# Side-chain replacements in a minibinder against a Burkholderia AlpA family protein

The target was an AlpA family phage regulatory protein from Burkholderia.

Target sequence: MPATDVAMVVRPAKAAELLGIGVSTLWRYAKTVEDFPKPVRINSRVSVFVREELDNWVTNRIASARKAS

Starting minibinder: HHPSPAEIAANEALEDRIIDELIERLTAIMNEPRPTVEEGERAIDEILQRRGPPPGIHRNLRRPFLPIWKMVLRAKRKRQAKAKGKKKNQ

The predicted pose of the binder on its target:
Amino acid sequence: MPATDVAMVVRPAKAAELLGIGVSTLWRYAKTVEDFPKPVRINSRVSVFVREELDNWVTNRIASARKAS
Amino acid sequence: HHPSPAEIAANEALEDRIIDELIERLTAIMNEPRPTVEEGERAIDEILQRRGPPPGIHRNLRRPFLPIWKMVLRAKRKRQAKAKGKKKNQ
């Protein structure tokens, strides 16, 4: 039984860590990359990302890289 | 009519603690063998009721968390259905 997990949502700092990028890069992707998971706003100060959407995006990005070769 | 810096900080700290508690509790429910939409809804309401915060905090947190919970649980059920199909082929 693998521990599936994993917080259901993550704050931006953790999301960036999971993707191996900086927090400013994370926000740039959210604004400029059409298929990047949209953050969910909890209130005017806090947003989170759905963990499964991040995982799916990574998987799709790997698949796209294989195709582009 | 501006809240003091101390009041702002206290409200933000309380809100952050409630957000973290909601995430932790819903994650724990999601990791149970058969989580339900109703378990998450009840947990959200219980945490928000127990904290007894100003009304704005309650509405702001329930409204985003309920759809998130439903989306996450639906996605988990989809993955489990796919995994079952793969196991059947063995």

All structures and outcomes here were predicted computationally, and none was measured.

## 1. Ile19Arg

Ile19, in the binder's first helix, rested against target Ile42. Replacing it with arginine was predicted to be neutral, so the starting design remained the current lead. Arg19 still touched Ile42, probably through its aliphatic stem, and its charge seemed tolerated near target Arg45.

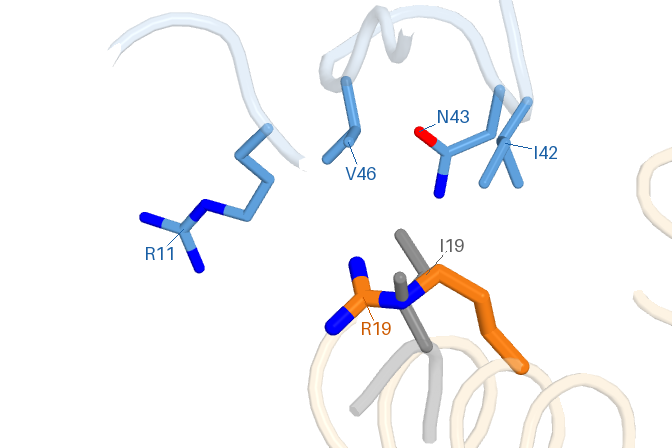
Ile19Arg, with the old side chain in gray, the new one in orange, and target Arg11, Ile42, Asn43 and Val46 in blue. Each close-up shows one of several predicted models, with close polar atoms joined by dashes; the text counts only contacts that most of the models share.

## 2. Ile68His

In the binder's third helix, Ile68 covered the target strand residues Val40 and Ile42. The histidine candidate scored below the current lead. His68 reached only Val40, and new bonds from binder Asp16 to target Arg11 did not compensate. A polar ring likely suited this hydrophobic patch poorly.

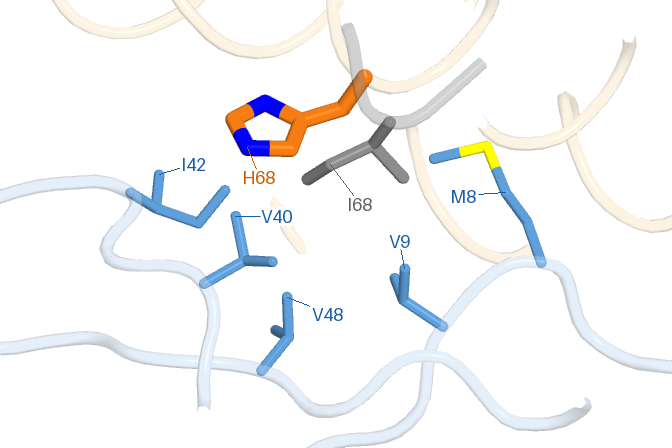
Ile68His beside target Met8, Val9, Val40, Ile42 and Val48.

## 3. Ile19Pro and Thr27Ile

Both replacements fell in helix 1, where Ile19 contacted target Ile42, while Thr27 touched target Ala7 and hydrogen-bonded to the Met8 backbone. Predicted affinity decreased sharply. The binder could not be placed reliably, leaving no contacts to interpret. Proline may have disrupted the helix, and isoleucine lacks threonine's hydroxyl, but their effects could not be separated.

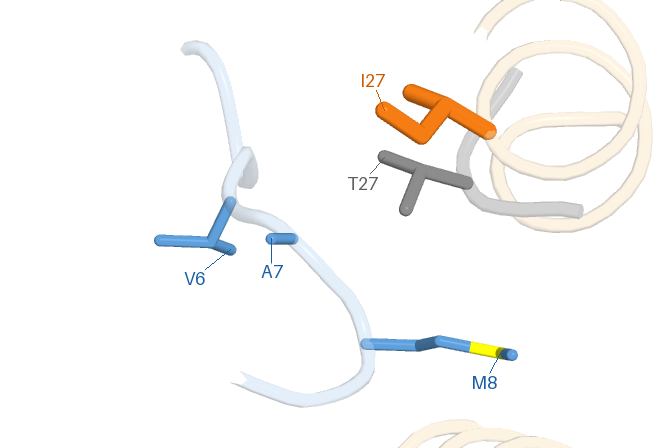
Thr27Ile, superimposed on the earlier design's pose, near target Val6, Ala7 and Met8.

## 4. Glu15Lys and Phe65Ile

Glu15 in helix 1 hydrogen-bonded to target Asn43 and paired with Arg45, while Phe65 in helix 3 spanned target Met8 and Ile42. Together, the replacements were predicted to impair binding. Lys15 only grazed Asn43, and Ile65 kept Ile42 alone. The lost salt bridge, the smaller hydrophobic side chain or both could have been responsible.

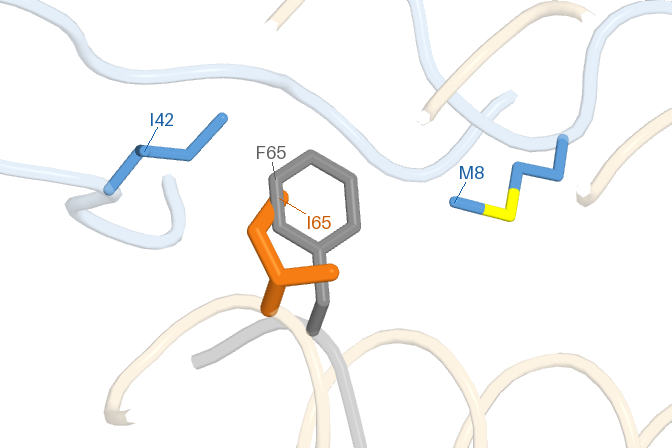
Phe65Ile with target Met8 and Ile42.

## 5. Leu26Tyr

Binder Leu26, in helix 1, lay against target Met8. Tyrosine here was predicted to be deleterious. It found no consistent target contact, and binder Phe65 also lost Met8, suggesting that the larger ring disturbed the packing around the methionine.

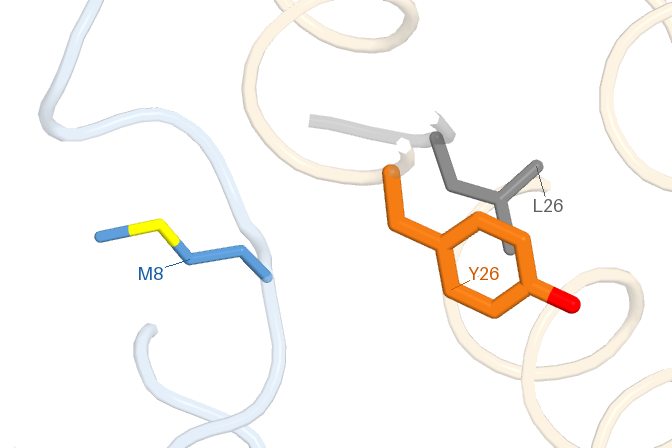
Leu26Tyr and target Met8.

## 6. Ile68Lys

This candidate placed lysine where binder Ile68 met target Val40 and Ile42. Predicted affinity decreased. Like histidine, lysine retained only Val40, and a new contact between binder Met30 and target Val6 did not make up for it. The patch apparently preferred a nonpolar partner.

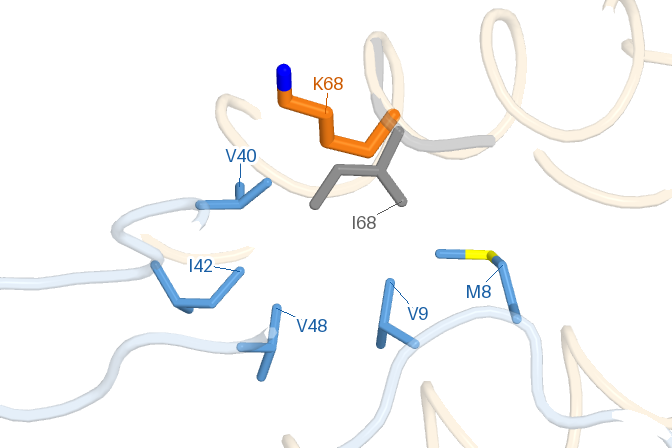
Ile68Lys among target Met8, Val9, Val40, Ile42 and Val48.

## 7. Asp20Glu and Leu26Phe

In helix 1, Asp20 formed a salt bridge with target Arg11, and Leu26 touched target Met8. The double replacement scored below the current lead. Glu20 hardly engaged Arg11, and although Phe26 contacted Met8, binder Phe65 no longer did. The longer acid may have fitted the bridge poorly, or a ring at 26 may again have crowded its neighbors.

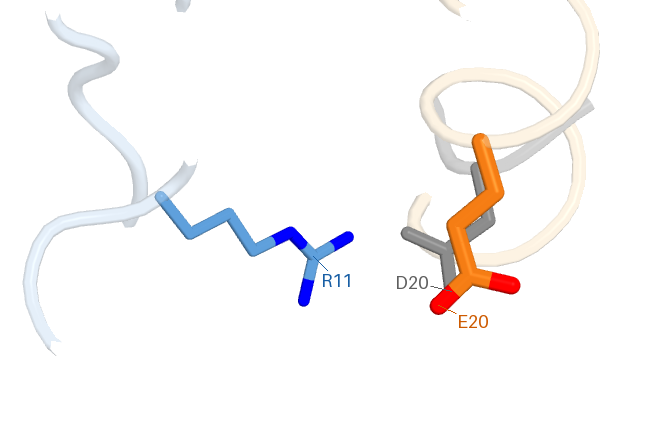
Asp20Glu with target Arg11.

## 8. Phe65Tyr and Arg79Asp

In helix 3, Phe65 sat against target Met8 and Ile42, and Arg79 paired with target Glu52. Changing both was predicted to impair binding. Tyr65 lost Met8, while Asp79 put a negative charge beside Glu52. Repulsion was a plausible cause, though neither replacement was tested alone.

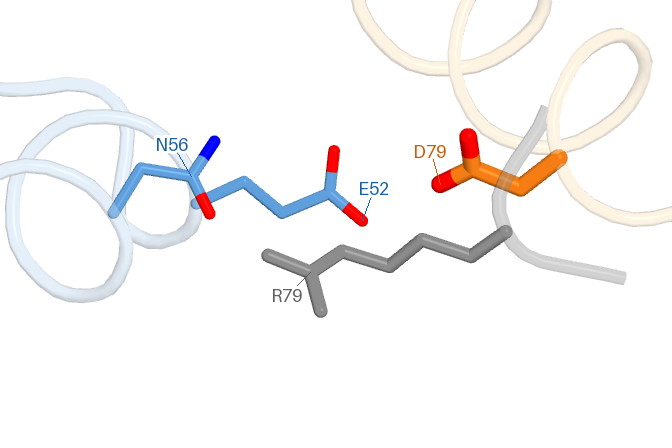
Arg79Asp near target Glu52 and Asn56.

## 9. Glu12Phe and Ile68Leu

Glu12 in helix 1 lay along target Arg45 and formed a salt bridge with it, while binder Ile68 covered target Val40 and Ile42. This candidate was predicted to improve binding and became the current lead, carrying both replacements forward. Phe12 stayed against Arg45 without the bridge, and Leu68 touched target Met8, Val9 and Val40. Leucine also gave up Ile42, so polarity may explain the histidine and lysine results better than that lost contact. Either replacement could have supplied the gain.

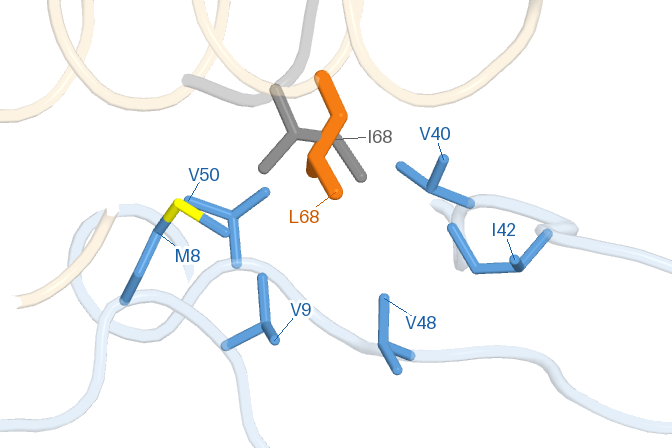
Ile68Leu with target Met8, Val9, Val40, Ile42, Val48 and Val50.

## 10. Met71Arg and Ala75Ile

Further along helix 3, Met71 contacted target Val40 and Val50, and Ala75 touched target Glu52. Predicted affinity increased, and both replacements joined the current lead. Arg71 hydrogen-bonded to the target's Lys38 backbone and paired with Glu53, while Ile75 stayed against Glu52. The new polar bonds or the extra bulk may have helped, even as binder Glu15 lost its bridge to target Arg45.

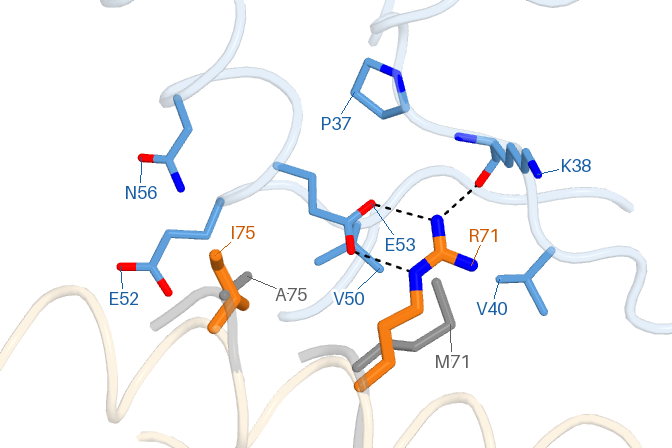
Met71Arg and Ala75Ile near target Lys38, Val40, Val50, Glu52, Glu53 and Asn56.

## 11. Met30Tyr

Met30, late in helix 1, leaned on target Met8. The tyrosine candidate scored about level with the current lead and was not kept. Tyr30 preserved that contact and hydrogen-bonded to target Glu52, while binder Leu68 lost Met8. The extra hydrogen bond brought no evident net benefit.

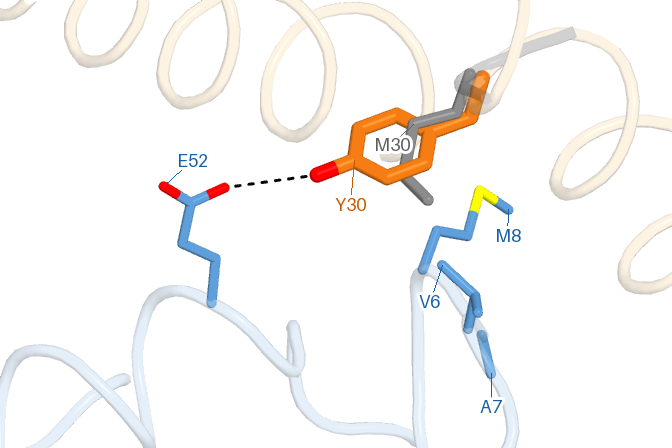
Met30Tyr beside target Val6, Ala7, Met8 and Glu52.

## 12. Leu68His and Arg79Lys

Binder Leu68 contacted target Met8, Val9 and Val40, while Arg79 paired with target Glu52 and hydrogen-bonded to Asn56. These replacements were predicted to be strongly deleterious. His68 held only Val40, and Lys79 kept the salt bridge but lost Asn56 and the packing against Glu52. Given candidate 2, histidine probably contributed, and the shorter lysine may have added to the cost.

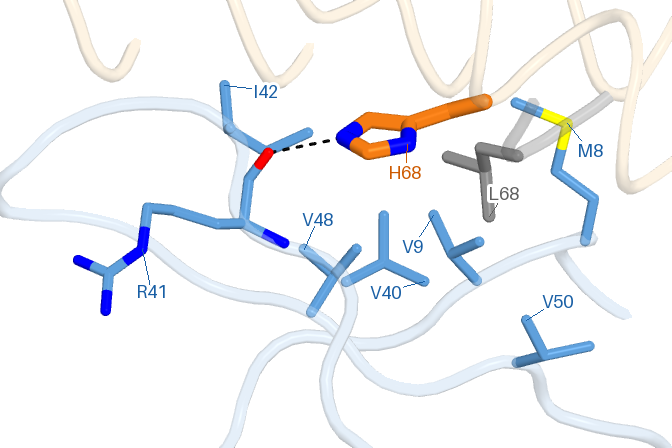
Leu68His with target Met8, Val9, Val40 and Ile42.

## 13. Ile75His

Ile75 in helix 3 rested on target Glu52. With histidine there, predicted affinity was essentially unchanged, so isoleucine stayed. His75 touched target Glu52 and Glu53 and hydrogen-bonded to the latter. This acidic surface seemed to accept either a polar or a nonpolar neighbor.

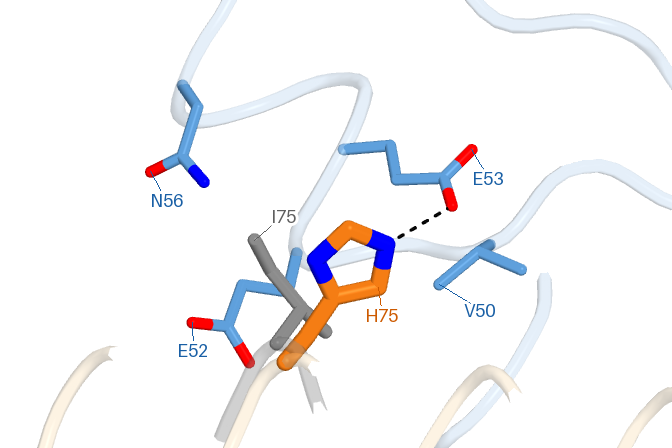
Ile75His near target Val50, Glu52, Glu53 and Asn56.

## 14. Phe12Asp and Arg71Glu

Binder Phe12 met target Arg45 through packing and a backbone hydrogen bond, while Arg71 engaged the target's Lys38 backbone and Glu53. The pair was predicted to be neutral, and the current lead stood. Asp12 kept those Arg45 contacts and added a salt bridge, and binder Glu15 regained its own. Glu71 lost arginine's bonds and sat near the like-charged Glu53. Gains and losses may have canceled, or neither position mattered greatly.

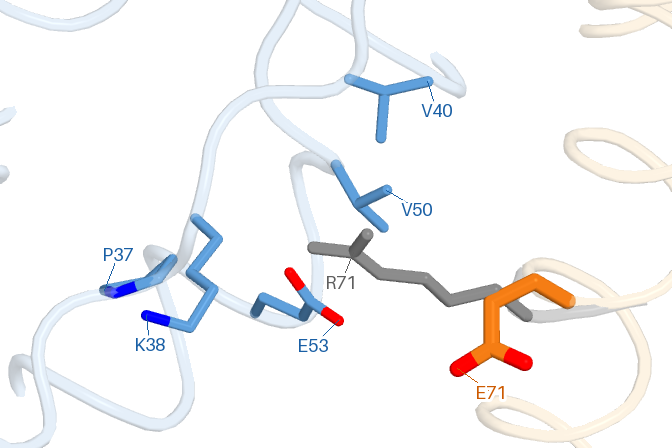
Arg71Glu with target Pro37, Lys38, Val40, Val50 and Glu53.

## 15. Thr27Met and Leu61Phe

Binder Thr27 touched target Ala7 and bonded to the Met8 backbone, while Leu61 in helix 3 only brushed target Ile42. This candidate scored far below the current lead. Phe61 settled against Ile42 and Met27 kept Ala7, but the hydrogen bond disappeared, and binder Met30 and Leu68 lost Met8. Together with candidate 3, this suggested that threonine anchored the target loop, although it was never replaced alone.

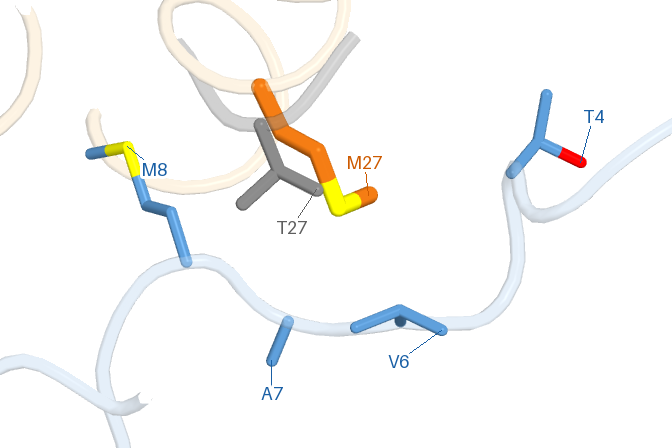
Thr27Met beside target Thr4, Val6, Ala7 and Met8.

## 16. Pro64Arg

Pro64 in helix 3 lay against target Ile42. Arginine was predicted to be beneficial and was kept. It maintained that contact and hydrogen-bonded to the target's Arg41 backbone. Binder Asn31 and Asn60 gained bonds to the backbones of target Val6 and Ile42, respectively, and Glu15 again paired with target Arg45, though Leu68 lost target Met8. The added bonds likely helped, and removing proline may have let the helix settle.

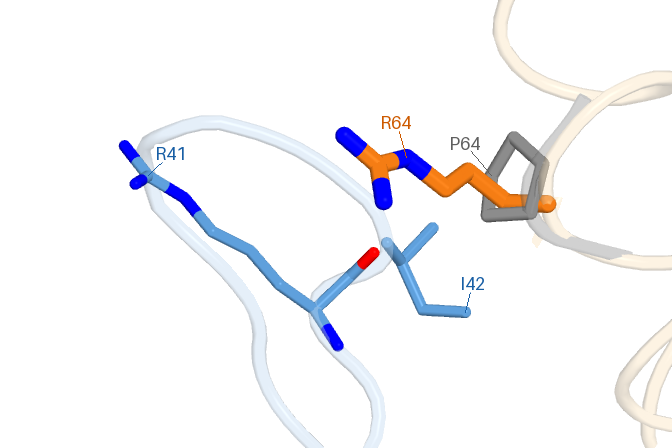
Pro64Arg with target Arg41 and Ile42.

## The final design and what the predictions favored

Candidate 16 was the best overall. It carried Glu12Phe, Pro64Arg, Ile68Leu, Met71Arg and Ala75Ile, and scored far above the start, with a confidently predicted interface.

Final sequence: HHPSPAEIAANFALEDRIIDELIERLTAIMNEPRPTVEEGERAIDEILQRRGPPPGIHRNLRRRFLPLWKRVLRIKRKRQAKAKGKKKNQ

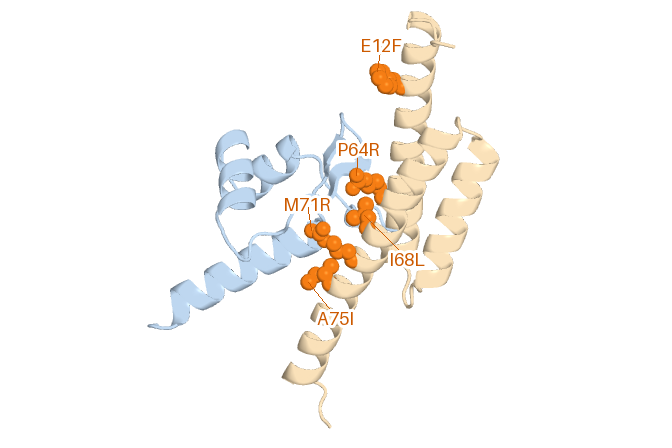
The final complex, with the target in pale blue, the binder in pale orange and side chains that differ from the start as orange spheres.

The predictions favored a hydrophobic center over target Met8, Val9, Val40 and Ile42, supplied by binder Ile19, Ile23, Leu26, Met30, Phe65, Leu68, Trp69 and Val72. Aliphatic side chains suited positions 26 and 68, whereas 19 tolerated arginine and 30 tyrosine.

Around that center, they favored hydrogen bonds to the target backbone from Thr27 and Arg64, along with complementary charges. Binder Glu15, Asp16 and Asp20 faced target Arg45 and Arg11, while Arg79 and Arg71 faced target Glu52 and Glu53. The requirements at binder positions 12, 71 and 75 appeared looser.

The clearest things to avoid were polar or charged side chains at 68 and aromatic rings at 26. Paired replacements also argued, less directly, against losing Thr27, putting proline at 19, lengthening Asp20, replacing Phe65, or reversing the charge at 15 or 79.